# Minibinder mutants against dicarbonyl/L-xylulose reductase

Target, dicarbonyl/L-xylulose reductase: MALHFMFHSENVQLWFGVRIVARGMKARGSGGSIVNVSSQASQCAIRDLAVYCATKGALDMLTKGMALELGPHQIRVNSVNPTVVMTERGRLAWSQSEKAKTMMARVPLGRFAEVEDIVNSILFLLSDKSNMTNGVTLPVDGGFLAC

Starting binder: FFFFSSDDDDDEDELVEKMKKFIDEEDLDIPEEYVKLLAKALKKGAVDSSSDKVGIFISPDPILGPMLTIVRRRN

Modelled complex:
Amino acid sequence: MALHFMFHSENVQLWFGVRIVARGMKARGSGGSIVNVSSQASQCAIRDLAVYCATKGALDMLTKGMALELGPHQIRVNSVNPTVVMTERGRLAWSQSEKAKTMMARVPLGRFAEVEDIVNSILFLLSDKSNMTNGVTLPVDGGFLAC
Amino acid sequence: FFFFSSDDDDDEDELVEKMKKFIDEEDLDIPEEYVKLLAKALKKGAVDSSSDKVGIFISPDPILGPMLTIVRRRN
């Protein structure tokens, strides 16, 4: 499959798994909410991860495009954009990584998010409490992207 | 792609293991942190939305890389 062909969305089949999900929800006709897991890297580059950053940037725009197109079907589409998510193993890796230390120094809250922090934002975006929130790429990053 | 649903009887640990198996079989570059995040989101989402279906999609994509998506579908 040629890359040129894959970037044309209007008149070609696209290999976007999330569009398959959306098609099923449209066919059902009862609405819903879709939350993509993106990254702060969609909006602020990380050294040595240019391709990763580019894919997350594209995912942010896909989120917005789907929000535009699926809104008439009462389907909201948003993303969460975390920086570093702390697990038990992630804490150990943090203590051994200069890249992670450099990133933490730029976080206004002075700490990386826990799994629960990201989950809570996802649940908000899935819930009826966010019924007018659509097409947002929500940083869950302790303020990393604010500066 | 691979789909996990709130209708499944798996507990969180069982779900994590199933996701890890799929990720390994498909050679996807997905951090372990996100596997745990997705499993927890599914289980908590199922409780909060008892009548709606909640699901996780993990899909390889030749342009976007591995995509991680959580979905709530109204009844």

All structures and binding changes here were predicted by computation, and none was observed experimentally.

## Strand 3, helix 2 and nearby loops

Aspartate in place of the binder's Met67 was predicted to leave it far less able to bind. Methionine had packed against the target's Val18, whereas aspartate formed a salt bridge with the target's Lys56. The binder shifted, and its Leu37 left the target's Ile118 and Ile122. The charge pair apparently could not replace the hydrophobic packing.

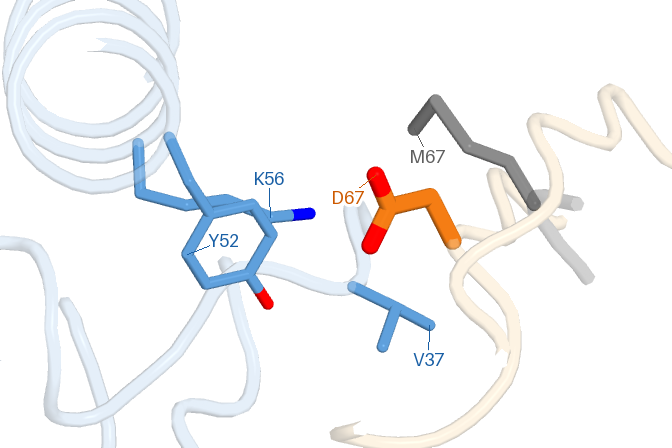
Aspartate in place of Met67 near target Val37, Tyr52 and Lys56, with the old binder overlaid on the new pose (old side chain gray, new orange, target residues blue). These views use one predicted model apiece and draw its polar contacts as dashes; the text follows the consensus of the predictions, so the two can differ.

With asparagine in place of Phe1 and proline in place of Leu37, the modelled interface was worse than the baseline, still the starting design. Position 1 only grazed the target either way. Proline met the target's Val115 instead of Ile118 and Ile122, and may have distorted helix 2, where Lys40 lost its salt bridge to the target's Glu116.

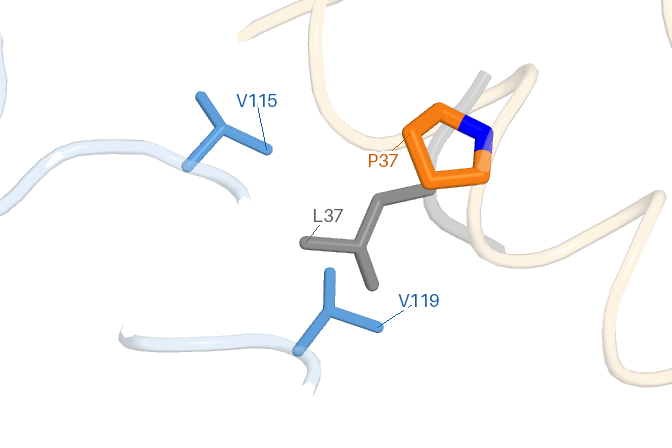
Proline in place of Leu37 near target Val115 and Val119, with the old binder overlaid.

Predicted affinity with isoleucine in place of Tyr34 and phenylalanine in place of Leu64 turned out lower. Isoleucine added the target's Val115 and Ile118 to an existing Val85 contact, but phenylalanine gave up leucine's packing on the target's Phe16 and Ala58. The pose also shifted.

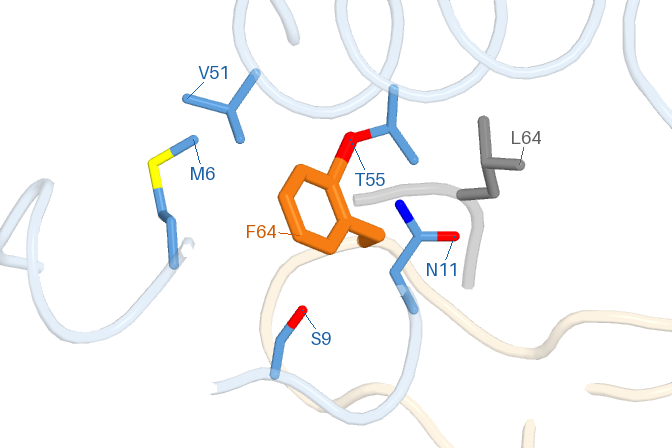
Phenylalanine in place of Leu64 near target Val51 and Thr55, with the old binder overlaid.

The mutant with isoleucine in place of Leu64 and proline in place of Asn75 was expected to bind less well. Proline gained a backbone hydrogen bond to the target's Ser30, while isoleucine merely brushed its Thr55 and Ala58. Leucine's shape may have mattered, though neither mutation was tested alone.

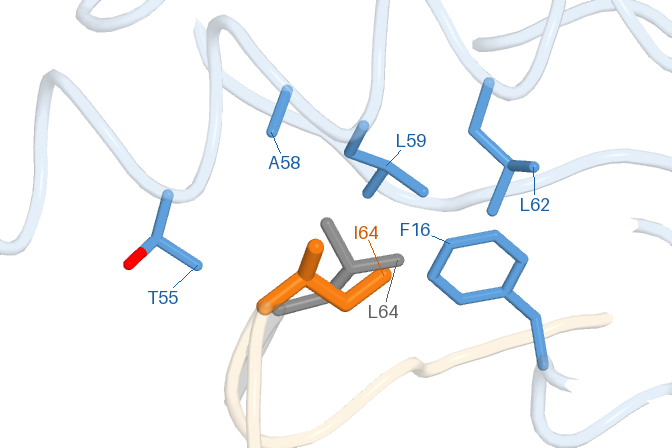
Isoleucine in place of Leu64 among target Phe16, Thr55 and Ala58.

## The charge at position 32

Alanine in place of Glu32 gave a poorer computed interface than the baseline. Glutamate had formed a salt bridge with the target's Arg89, and alanine made no lasting contact. The binder's Leu37 and Lys40 also lost contacts, suggesting that the bridge helped position helix 2.

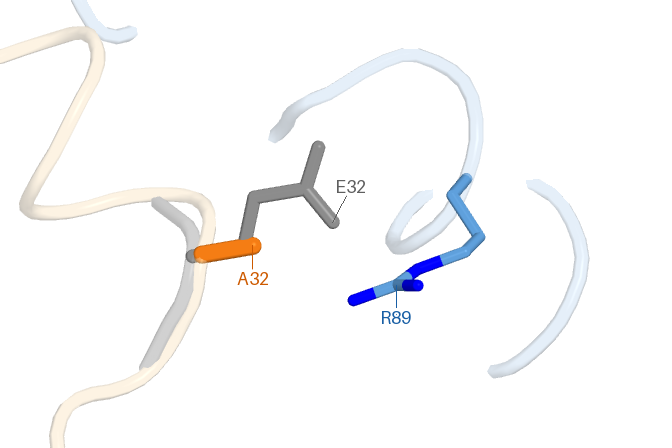
Alanine in place of Glu32 beside target Arg89.

Modelled affinity with lysine in place of Glu32 and tyrosine in place of Leu68 came out far lower. Tyrosine kept leucine's packing and backbone hydrogen bond with the target's Val37. Lysine lost the bridge to the target's Arg89 and may have been repelled by it, although tyrosine's bulk could also have contributed.

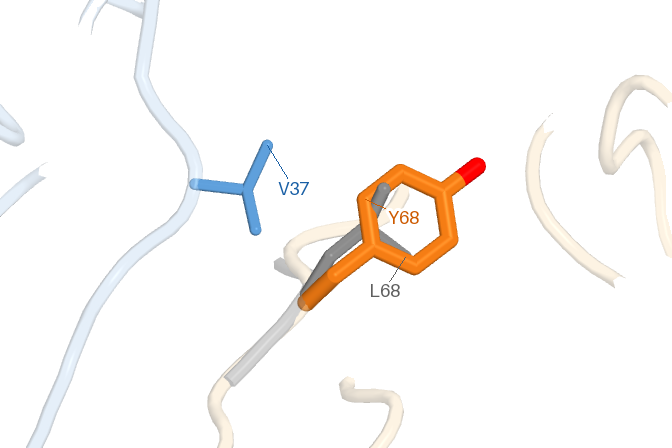
Tyrosine in place of Leu68 beside target Val37.

## The loops flanking strand 3

Phenylalanine in place of both Leu64 and Arg74 was predicted to leave the binder much less able to bind. Position 64 traded the target's Phe16 and Ala58 for Leu14 and Thr55. Position 74 kept its backbone hydrogen bonds but lost a salt bridge to the target's Asp128. The two effects could not be separated.

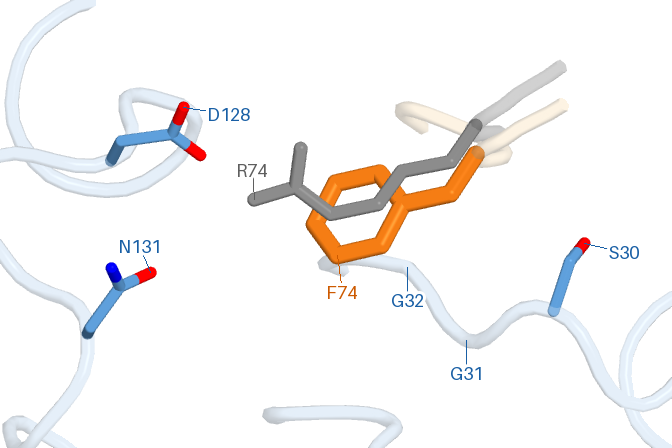
Phenylalanine in place of Arg74 near target Ser30, Gly31 and Asp128.

For glycine in place of Ile63, the modelled interface was far worse than the baseline. Isoleucine had only skimmed the target's Thr55, so its direct contact hardly explained the drop. Glycine may have loosened the loop: the pose shifted, and the binder's Leu37 left the target's Ile118 and Ile122.

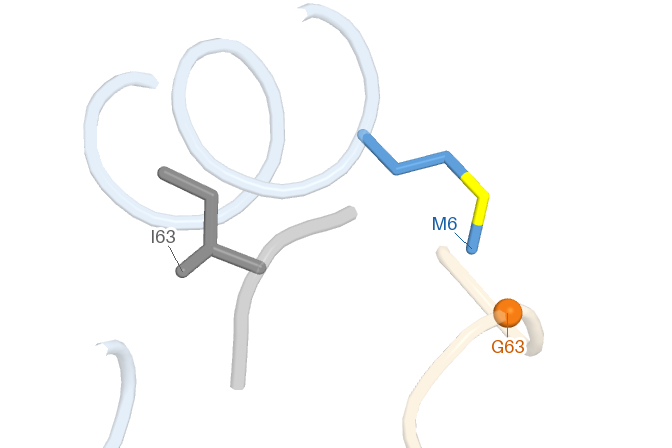
Glycine in place of Ile63 near target Met6, with the old binder overlaid.

## Helix 2 and the N-terminus

Predicted affinity with leucine in place of Lys36 turned out higher. Lysine had made only glancing contact with the target's Thr87, whereas leucine packed against its Val115, probably extending the helix's hydrophobic face. This mutant became the baseline.

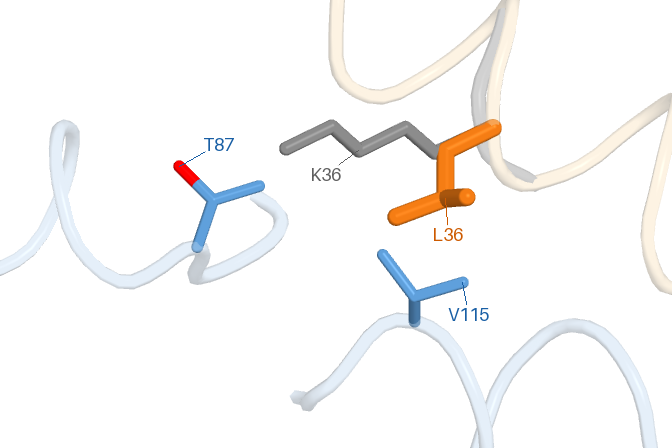
Leucine in place of Lys36 near target Thr87 and Val115.

Asparagine in place of Phe1, this time alone, was expected to leave binding about the same and was not kept. Losing phenylalanine's packing on the target's Phe16 and Gly17 seemed to cost little. That pointed to proline at position 37 as the likelier cause of the earlier double mutant's decline.

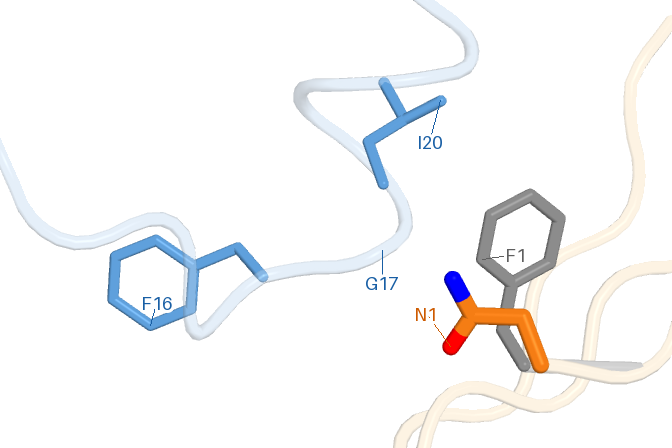
Asparagine in place of Phe1 near target Phe16, Gly17 and Ile20.

## Helix 2, the strands and the tail

With glutamine in place of both Glu32 and Arg72, alanine in place of Asp61 and glutamate in place of Leu64, the computed interface was far worse than the baseline. No reliable pose emerged, so the new contacts were unknown. The original residues had formed salt bridges with the target's Arg89 and Asp128 and packed on its Leu126, Leu14 and Ala58. Changing so many anchors together probably left too little support.

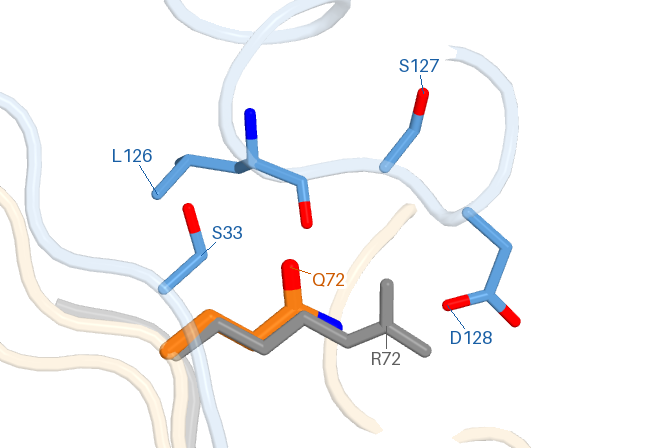
Glutamine in place of Arg72 with target Ser33, Leu126 and Asp128.

Modelled affinity with leucine in place of Tyr34, arginine in place of Lys44, threonine in place of Leu64 and methionine in place of Val71 came out far lower. In a shifted pose, leucine gained the target's Val115 and Ile118. However, positions 44, 64 and 71 lost their packing on the target's Leu123, Ala58 and Ile34, respectively, which may have outweighed that gain.

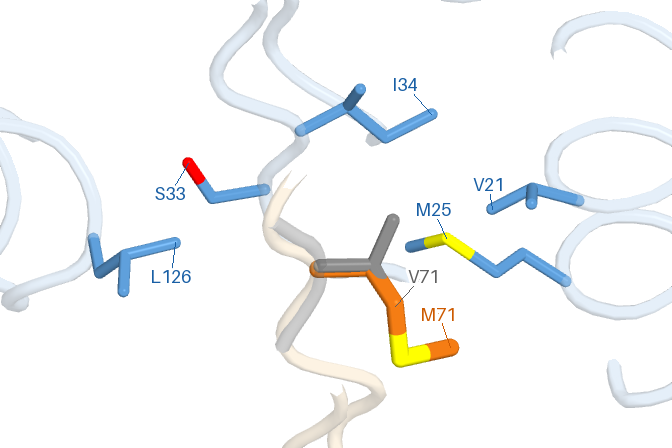
Methionine in place of Val71 near target Val21, Met25 and Ile34, with the old binder overlaid.

Isoleucine in place of Leu37 with glutamine in place of Arg73 was predicted to leave the binder better able to bind. Isoleucine kept the target's Ile118 and exchanged Ile122 for Val85 and Val115. Glutamine packed on the target's Met25 and Arg28, without arginine's positive charge facing the latter. Either change could have helped, and both entered the baseline.

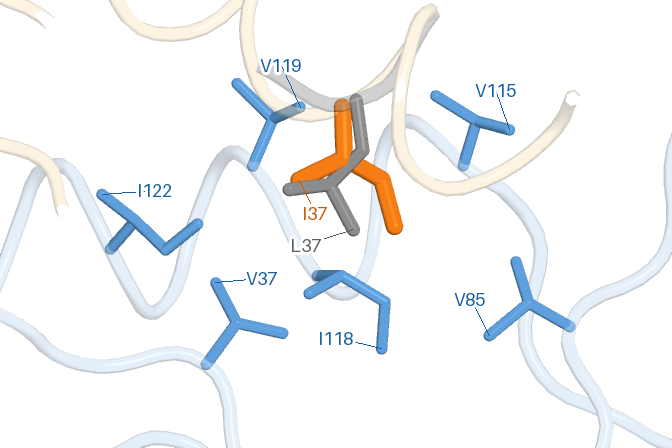
Isoleucine in place of Leu37 among target Val85, Val115, Ile118 and Ile122.

With isoleucine in place of Asp10, glutamate in place of Asp48, methionine in place of Ser59 and lysine in place of Arg74, the modelled interface was better than the baseline. Positions 10 and 48 had little or no target contact, and lysine preserved the bridge to the target's Asp128. Methionine replaced serine's hydrogen bond to the target's Gly17 backbone with packing on Gly17 and Val21, a plausible but unproven source of the gain. All four were carried forward.

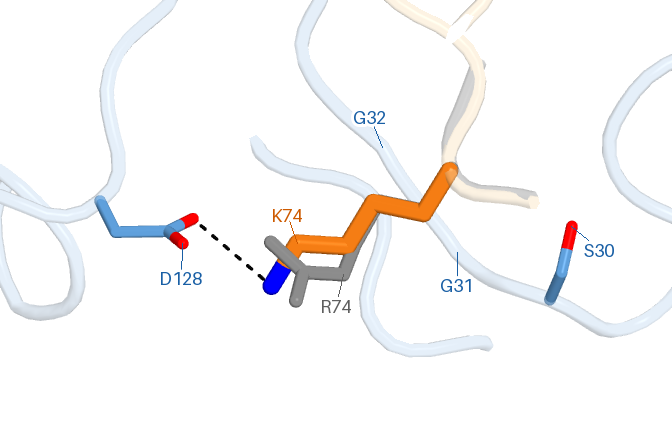
Lysine in place of Arg74 near target Ser30, Gly31 and Asp128.

Predicted affinity with alanine in place of both Glu33 and Ile63, tyrosine in place of Phe57 and leucine in place of Lys74 turned out about unchanged, so the baseline stayed. Positions 33 and 57 still packed on the target's Val85 and Val21, and position 63 remained peripheral. Leucine kept the backbone hydrogen bonds but lost the bridge to the target's Asp128. That bridge seemed dispensable here, unless added packing by the binder's Ile37 compensated.

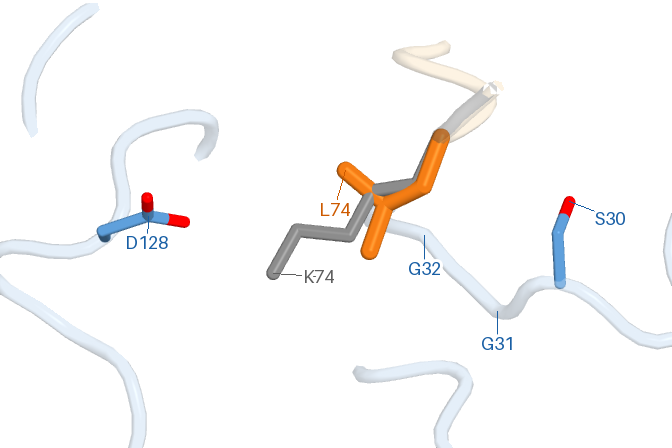
Leucine in place of Lys74 near target Ser30, Gly31 and Asp128.

The mutant with methionine in place of Pro62, histidine in place of Val71, arginine in place of Gln73 and threonine in place of Lys74 was expected to bind far less well. It adopted a different pose, with position 62 still out of contact. Histidine lost valine's packing on the target's Met25 and Ile34, and positions 73 and 74 detached, suggesting that the end of strand 3 no longer fitted.

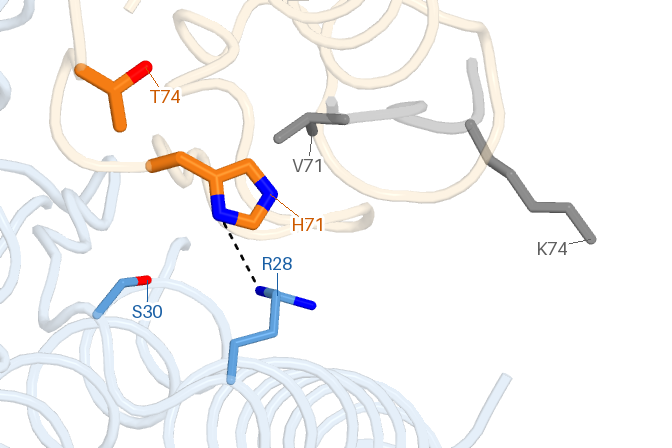
Histidine in place of Val71 and threonine in place of Lys74 near target Arg28 and Ser30, with the old binder overlaid.

## The whole interface

The best design carried Ile10, Leu36, Ile37, Glu48, Met59, Gln73 and Lys74. It was predicted to bind far better than the start, with a confidently modelled interface.

Final binder: FFFFSSDDDIDEDELVEKMKKFIDEEDLDIPEEYVLILAKALKKGAVESSSDKVGIFIMPDPILGPMLTIVRQKN

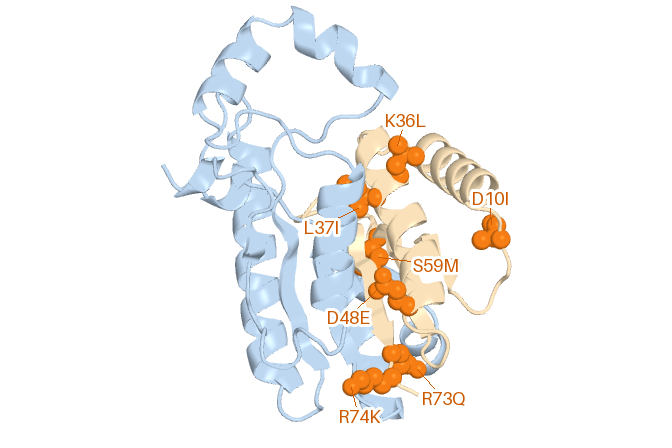
The final complex, with the target pale blue, the binder pale orange and side chains differing from the start as orange spheres.

The predictions favored a binder strand whose positions 68, 70 and 72 paired through their backbone with the target's Val37, Val35 and Ser33. Hydrophobic side chains supported it: Met67 on the target's Val18, Ile70 on its Ile122 and Leu126, and Val71 on its Met25 and Ile34. On binder helix 2, they favored aliphatic residues at 36 and 37, facing the target's Val115 and Ile118, and glutamate at 32 for its Arg89.

Evidence from combined mutations also favored binder Met59 against the target's Val21, a neutral residue at 73 beside its Arg28, and Arg72 paired with its Asp128. Every mutant that replaced binder Leu64 fared worse, though always with other changes. The predictions argued against aspartate at 67, glycine at 63, loss of the negative charge at 32 and, less directly, proline at 37.